The target was the gamma-butyrobetaine dioxygenase-like protein of Oscarella lobularis.

Target sequence: MTVQSTSDPSHLAYTSGTLTLHVDFPTIAYSPEFQIFHCIHQVSGSDAGSTWYCDGFAAAHHLKREYPKAFRILSEYKCYNRDVGTDYIAYDSICWHPILRLDRFGELEGIFLSNHMRGDRFSVKAKDELFHWYEAYYRFMRLLHDHERFLVRVKLQPGEIVVFDNLRVMHGRPEFELKNDEKRHIELIYCDTDSVYANARSLASAK

Starting nanobody, numbered sequentially along the chain: EVQLVESGGGVVQPGGSLRLSCVASRIGYRLLMIAWYRQTPGNQRDWLATIILEGPTKYADSVKGRFTVSRDNAKNTVYLQMNSLRPEDTALYYCRDMLYDYWGQGTLVTVSS

Predicted structure:
């Protein structure tokens, strides 16, 4: 999958504007677990074209310690995720996830956060509960973007590759200016867990 | 550290209107969950309204129907529109970042004939 900034994009990921920290594909029931970025072209300047990364599990554990009610709210209430576009074909993807998915033992299993794909529907029933959900949501967003504790900023150069767990490591980017004939070109690959672990066990067994 | 900066206060006659503005002192600090308060001398600050980016608004009963909170996302500014002002609305008005408890110094509103 190719991500390039263009002058007339139909999707936010193809712009030069800010993408807050998110995971990809919160709009499907089984989001891809591994993501690979390969930088092909990069814009000039020291800060332009940087990518943000954050260990979302570390931030979520901090949220649990400092704001346990917020952590509970984000793990118990589902929100609506929707992606509507016409890039290659017309599509309208919809899925419900809690922001913080816990396993049966109460441990973090995945994060399903994308502010640009979050809809306006929730599993909460009362307006006061919705206020608490937004408070919890924005507390978490602030933690994720804390440059001193959780946020790592990396400007990829041509030929560099980053591999990360899409359900744990959140990514985004600051706004950057496209100049004249410059373009930022990142190639994306998604891998599922079954393929990665099956191959890893096979390679280990070949000895 | 962030401080909020209120503006738009002044003197107005009863029944008049004012619009207050709230901005962050630090460029790039996005206002996400902002509340308005007011304080008269010798009293605690009273909550008036809360606005959440892309979320709901909430008003105290004492100002519901007369005051409206709004925001301009491009300018990263939160507003308090105050209509049908009364002498009892005379106070120092503050905006507050509800996530990190940042306050402004306040802007004075005086309603007198």
């Amino acid at each position: 999958m190719t991500v390039q900034s263009t002058s007339d994009p139909s999707h936010l990921a193809y712009t030069s504007g800010t993408l807050t920290l998110h995971v990809d594909f919160p709009t499907i029931a089984y989001s891809p677990e591994f993501q690979i970025f390969h930088c092909i072209h990069q814009v000039s300047g020291s800060d332009a074209g940087s990518t943000w990364y954050c260990d979302g599990f570390a931030a979520a554990h901090h949220l649990k310690r400092e704001y346990p009610k917020a952590f509970r709210i984000l793990s118990e209430y589902k929100c609506y995720n929707r992606d509507v576009g016409t890039d290659y074909i017309a599509y309208d993807s919809i899925c419900w996830h809690p922001i913080l998915r816990l396993d049966r033992f109460g441990e973090l299993e995945g994060i399903f956060l994308s502010n640009h794909m979050r809809g306006d529907r929730f599993s909460v029933k009362a307006k006061d509960e919705l206020f608490h959900w937004y408070e919890a949501y924005y507390r978490f967003m602030r933690l994720l973007h804390d440059h001193e504790r959780f946020l790592v900023r990396v400007k990829l150069q041509p030929g560099e590759i980053v591999v990360f767990d899409n359900l744990r490591v959140m990514h985004g980017r600051p706004e950057f200016e496209l100049k004249n004939d410059e373009k930022r070109h990142i190639e994306l690959i998604y891998c599922d867990t079954d393929s990665v672990y099956a191959n890893a066990r096979s390679l280990a067994s070949a000895k | 550290e962030v401080q909020l900066v209120e503006s738009g206060g002044g003197v107005v006659q009863p029944g008049g209107s004012l619009r207050l503005s709230c901005v962050a002192s630090r460029i790039g600090y996005r206002l996400l969950m902002i509340a308005w308060y007011r304080q008269t001398p010798g009293n605690q600050r009273d909550w008036l309204a809360t606005i959440i980016l892309e979320g709901p608004t909430k008003y105290a009963d004492s100002v519901k129907g007369r005051f409206t909170v709004s925001r301009d996302n491009a300018k990263n500014t939160v507003y308090l529109q105050m209509n049908s002002l009364r002498p009892e609305d005379t106070a120092l008005y503050y905006c507050r970042d509800m996530l990190y408890d940042y306050w402004g110094q306040g802007t004075l509103v005086t309603v007198s004939s």

Every structure and binding effect described here was predicted by computation, not measured.

Trial 1 combined G28S, L32E and M98Y in the binder. In CDR1, G28 had no steady contact and L32 lay against target Y138 and R142; in CDR3, M98 grazed target R139. The variant showed essentially unchanged predicted binding, so the starting sequence remained the working design. E32 formed a salt bridge with target R118 and a hydrogen bond to Y138, a ring that binder Y98 also met. However, binder E54 lost its own bridge to R118 and binder R30 approached that like charge, perhaps cancelling the gain.

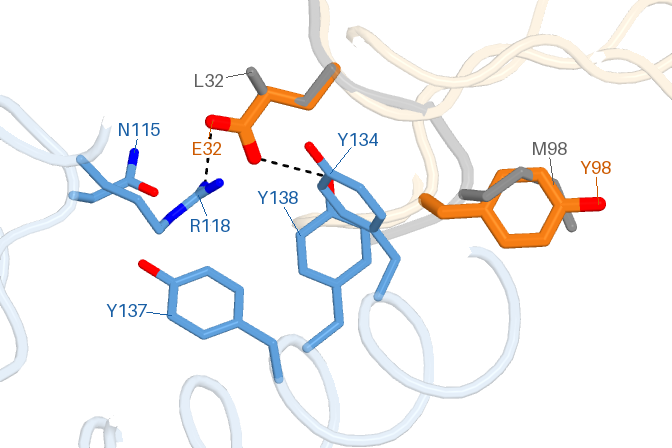
L32E and M98Y near target R118 and Y138, with old side chains gray, new ones orange and target residues blue. Only one of the repeated predictions is pictured each time, with dashes for its possible hydrogen bonds; a bond that most other predictions lack is treated as absent in the text.

Trial 2 made I52P, E54D and T57I in CDR2. I52 had rested on target F131, Y134 and Y138, E54 had paired with target R118, and the T57 backbone had bonded to target K127. Relative to the working design, the mutations sharply lowered predicted affinity. No reliable pose emerged, although proline may have distorted the loop and aspartate may have lacked reach.

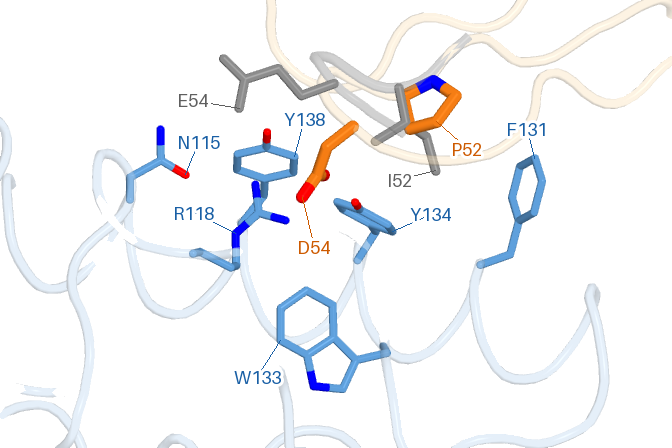
E54D and I52P laid onto the earlier pose, near target R118, F131 and Y134.

Trial 3 joined G28S and L32E to I52A, altering the free glycine, the leucine beside target Y138 and R142, and the isoleucine on the target's aromatic patch. Set against the working design, the variant was predicted to bind far more tightly, and replaced it. E32 bridged to target R118 and hydrogen-bonded to N115 and Y138, while A52 touched target F131 and S28 only brushed target G17. A smaller residue 52 plausibly let the loops settle better, but the comparison with trial 1 did not isolate it, since M98Y was also absent.

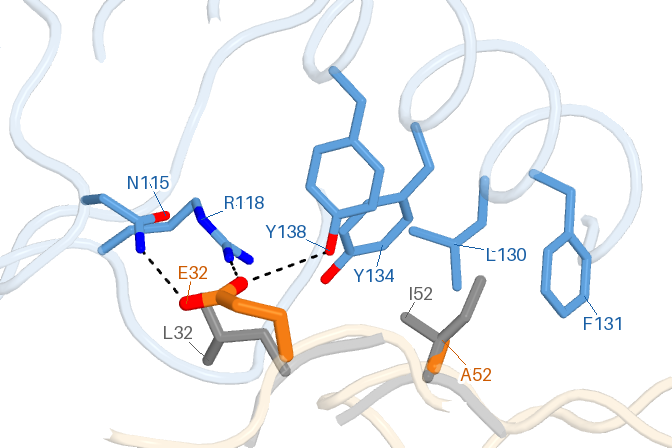
L32E and I52A near target N115, R118, F131 and Y138, with the old binder laid onto the new pose.

Trial 4 introduced I34V, P56Y and K58L. I34 had no steady contact, P56 touched target L130 and F131, and K58 leaned on that same phenylalanine. The variant's modelled hold on the target was firmer, and it became the working design. Y56 spread across target K127, L130 and F131, L58 kept the F131 contact, and framework N73 gained a hydrogen bond to target D120; V34 stayed out of the interface. A broad ring and an uncharged leucine probably suited this largely nonpolar helical surface.

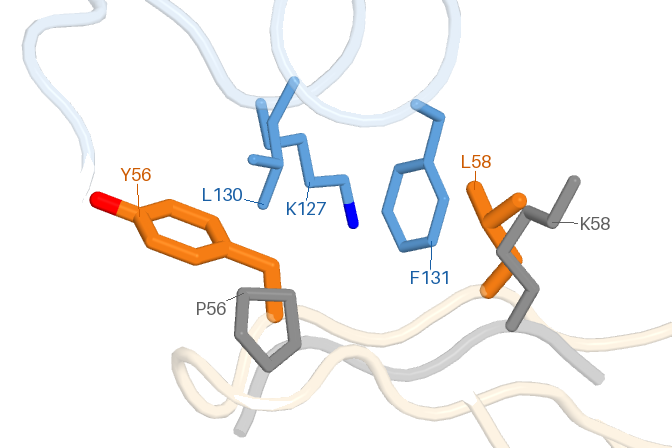
P56Y and K58L beside target K127, L130 and F131.

Trial 5 tested L53I, E54N and Y56M. L53 lay against target D120, and Y56 covered target K127, L130 and F131. E54 now nestled among target D120, R121, L130 and Y134, hydrogen-bonding to the tyrosine. This binder was predicted to fall far short of the working design. It could not be placed with confidence; shortening and neutralizing the closely surrounded glutamate was one possible cause.

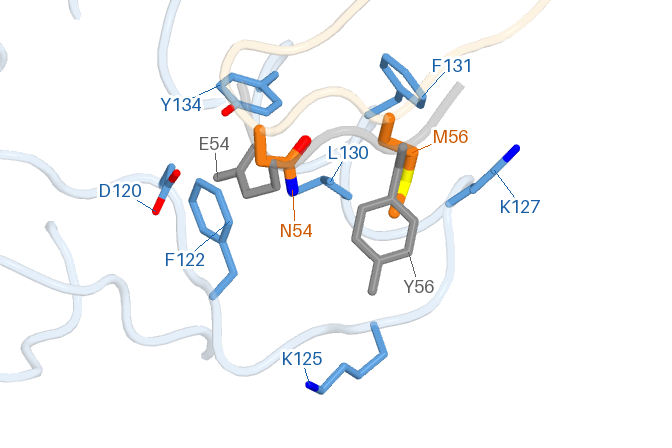
E54N and Y56M near target D120, K127, F131 and Y134.

Trial 6 brought together M33G, E54D and M98F. M33 lay across target F131, Y134 and Y138, E54 bonded to target Y134, and M98 met target Y138 while its backbone bonded to R142. The set was likely a large setback. No dependable pose resulted, but glycine would have stripped a side chain from the aromatic patch.

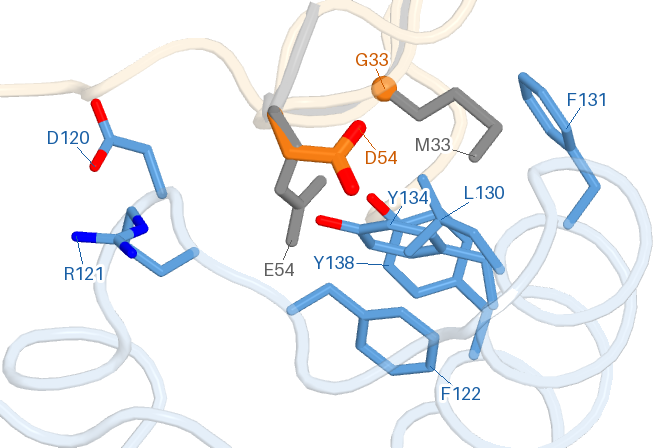
E54D and M33G laid onto the earlier pose, near target F131, Y134 and Y138.

Trial 7 restored starting residues through E32L, Y56P and L58K. E32 had linked target N115, R118 and Y138, while Y56 and L58 shared target F131. The variant showed reduced predicted binding. L32 rested against target N115 and Y137 without the polar bonds, and binder R30 lost its bond to the N115 backbone, although binder E54 regained its bridge to target R118. P56 and K58 touched the same partners as their predecessors, so the cost may have lain in the lost polar network, poorer packing, or both.

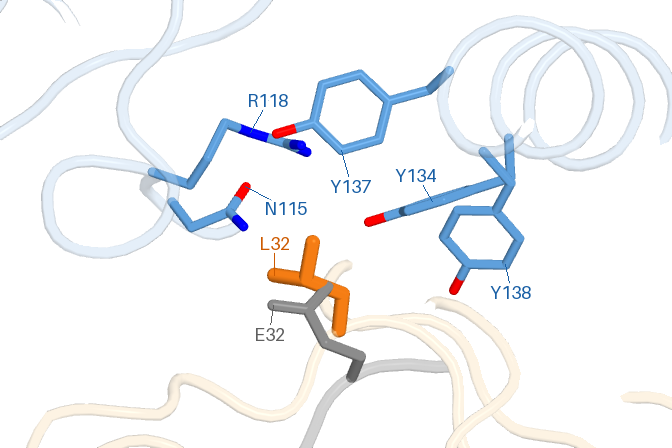
E32L beside target N115, R118, Y137 and Y138.

Trial 8 applied L53G, Y56S and L58V to the CDR2 side chains covering target D120, K127, L130 and F131. With the working design as the baseline, computed affinity fell steeply. No pose was trustworthy, but every replacement was smaller, which suggested a loss of buried surface.

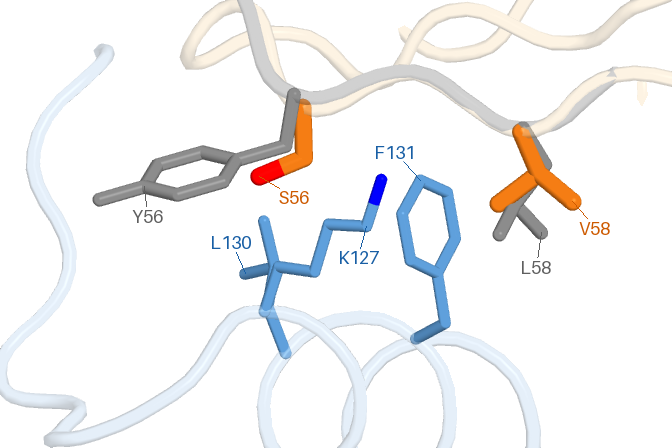
Y56S and L58V laid onto the earlier pose, near target K127, L130 and F131.

Trial 9 comprised A52V, L53R and Y56I. A52 touched target F131 and Y134, L53 met target D120, and Y56 lay on the helix around target L130. The variant and the working design were predicted to bind about equally, and the mutations were not kept. V52 additionally reached target L130, and I56 retained the tyrosine's partners. R53 hydrogen-bonded to the target backbone at N115 and R118, close to the latter's positive charge. Meanwhile binder R30 lost its bond to N115 and binder E32 its bond to target Y138, so gains and losses apparently balanced.

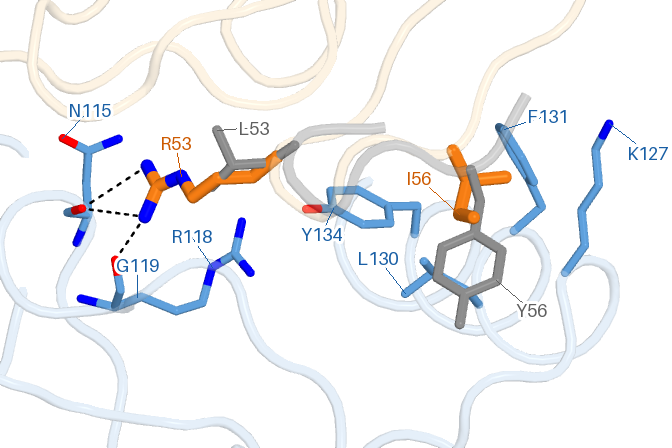
L53R and Y56I near target N115, R118, L130 and F131.

Trial 10 carried E32S, L53N and L58S. The glutamate had bonded to target N115, R118 and Y138, and the leucines had touched target D120 and F131. The variant's predicted grip was much looser than the working design's. Its placement was uncertain, but serine could not have supplied the salt bridge and probably covered little of F131.

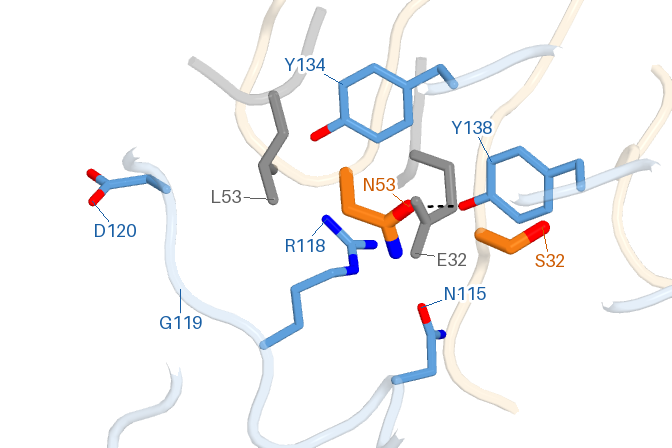
E32S and L53N near target N115, R118 and D120.

Trial 11 examined R30I, L53K and E54D. R30 hydrogen-bonded to the target backbone at N115 and R118, while L53 and E54 adjoined target D120. In the prediction, this binder greatly underperformed the working design. No convincing pose was found. Isoleucine could not have made arginine's side-chain hydrogen bonds, and the shorter acid may have added to the loss.

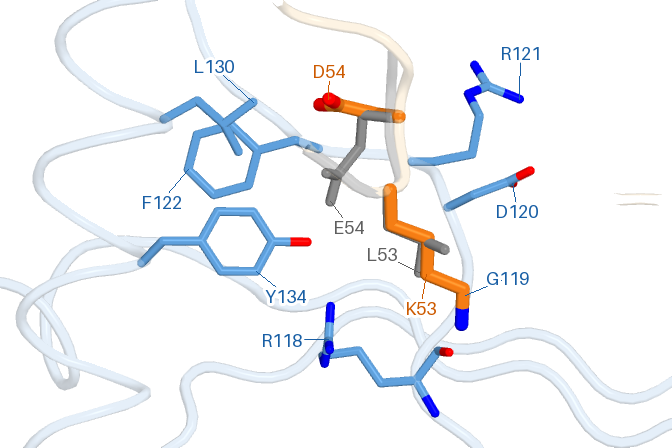
E54D and L53K laid onto the earlier pose, near target R118, D120 and Y134.

Trial 12 repeated R30I and E54D with L53I, again changing the residues along the target's N115 to R121 stretch. This was likely a major step backward, with no settled pose. The similar result with either lysine or isoleucine at position 53 cast suspicion on the shared mutations.

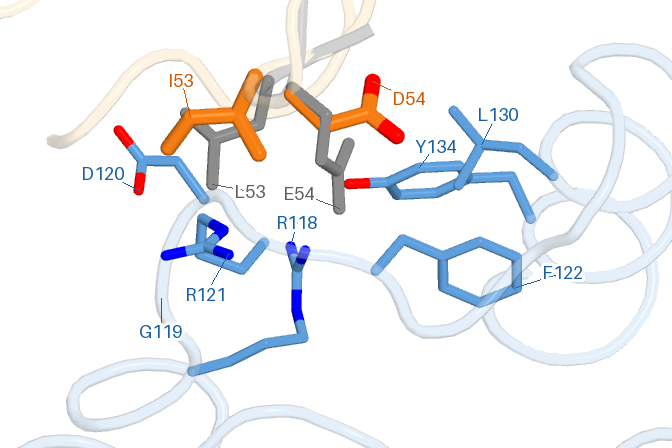
E54D and L53I laid onto the earlier pose, near target D120, R121 and Y134.

Trial 13 made E32T, L53R and E54W, at positions that had engaged target R118, D120 and Y134, respectively. The variant showed greatly reduced predicted binding, and its contacts could not be assigned. Because R53 had been tolerated in trial 9, the lost glutamates were the likelier cause: threonine lacked the charge, and tryptophan may have been too bulky.

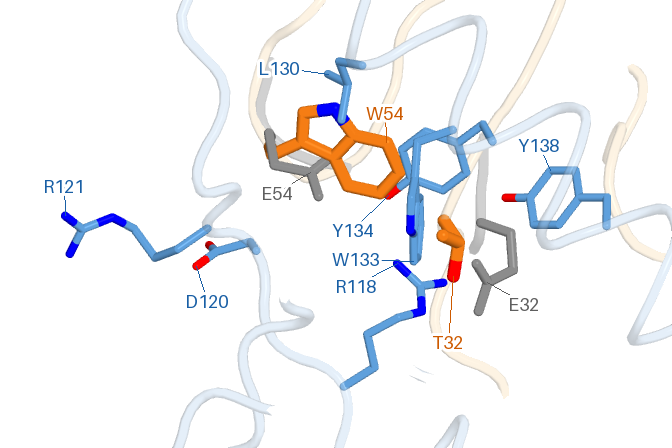
E54W and E32T laid onto the earlier pose, near target R118, Y134 and Y138.

Trial 14 combined E32L, A52P and M98V. E32 had paired with target R118, A52 had met target F131 and Y134, and M98 had rested on target Y138. The mutations took expected affinity far below the working design's and left no reliable pose. As in trial 2, proline may have strained CDR2, here alongside a lost salt bridge.

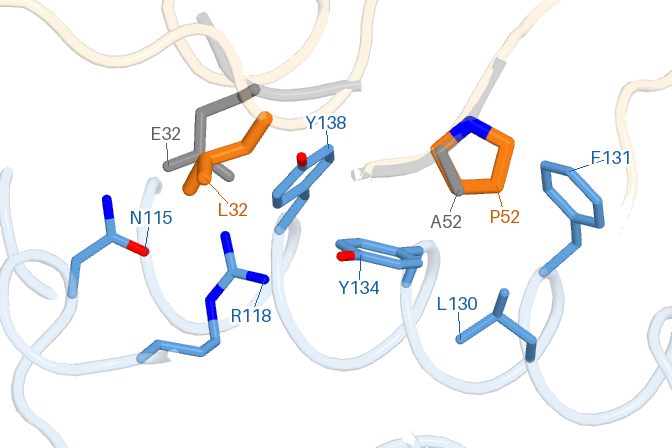
E32L and A52P laid onto the earlier pose, near target R118, F131 and Y138.

Trial 15 introduced E32D, A52V and E54D. The glutamates had reached target R118 and Y134, respectively, and the alanine had touched target F131. Compared with the working design, the variant was predicted to bind far more weakly. Its pose was unresolved. Both charges were preserved and V52 had been tolerated in trial 9, suggesting that length mattered for at least one glutamate.

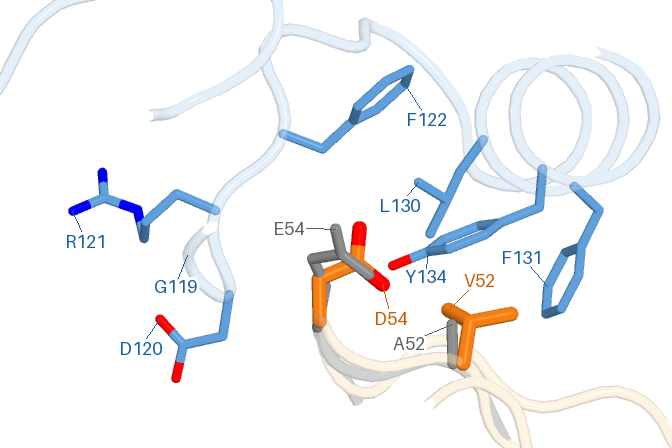
E54D and A52V laid onto the earlier pose, near target D120, F131 and Y134.

Trial 16 tested M33Y, T50F and L58F. M33 spanned the target's aromatic patch, where T50 grazed target F131 and L58 lay against it. The variant's computed hold was looser, and the working design stood. The pose shifted: F50 and F58 both met target F131 and Y134, Y33 hydrogen-bonded to target N115 and R118, and binder R30 lost its bonds to the backbone there. The added rings probably displaced the binder from a better fit.

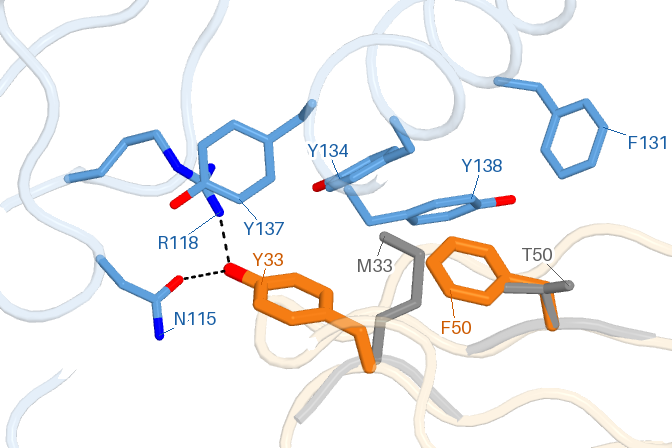
M33Y and T50F near target N115, R118, F131 and Y134, with the old binder laid onto the new pose.

The best design overall was that of trial 4, carrying G28S, L32E, I34V, I52A, P56Y and K58L. It was predicted to bind far better than the start, with moderate confidence in its modelled interface.

Final sequence: EVQLVESGGGVVQPGGSLRLSCVASRISYRLEMVAWYRQTPGNQRDWLATIALEGYTLYADSVKGRFTVSRDNAKNTVYLQMNSLRPEDTALYYCRDMLYDYWGQGTLVTVSS

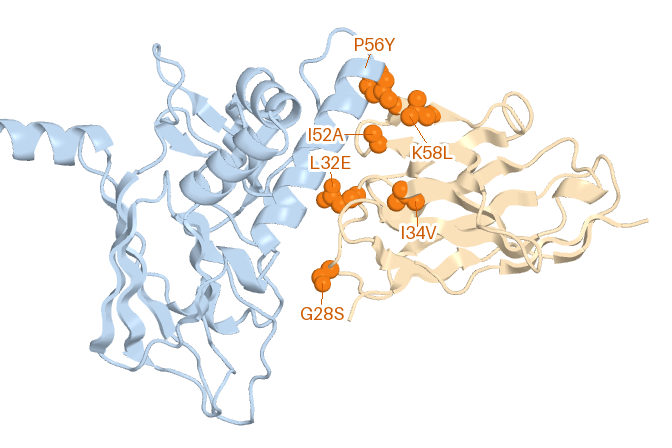
The whole final complex, with the target pale blue, the binder pale orange and side chains that differ from the start as orange spheres.

Because mutations always came in groups, the preferences of single positions remained inferences. The predictions favored glutamate at binder position 32, reaching target N115, R118 and Y138, with binder R30 bonding to the nearby backbone. They also favored glutamate at 54, beside target Y134; every variant that replaced it fared far worse. Against target L130, F131, Y134 and Y138, they favored moderate nonpolar packing: methionine at 33 and 98, a small residue at 52, tyrosine or perhaps isoleucine at 56, and leucine at 58. Position 53 accommodated leucine or arginine. They disfavored combinations that shortened the glutamates, placed proline at 52, pared contact residues down to glycine or serine, or crowded the aromatic patch with several new rings.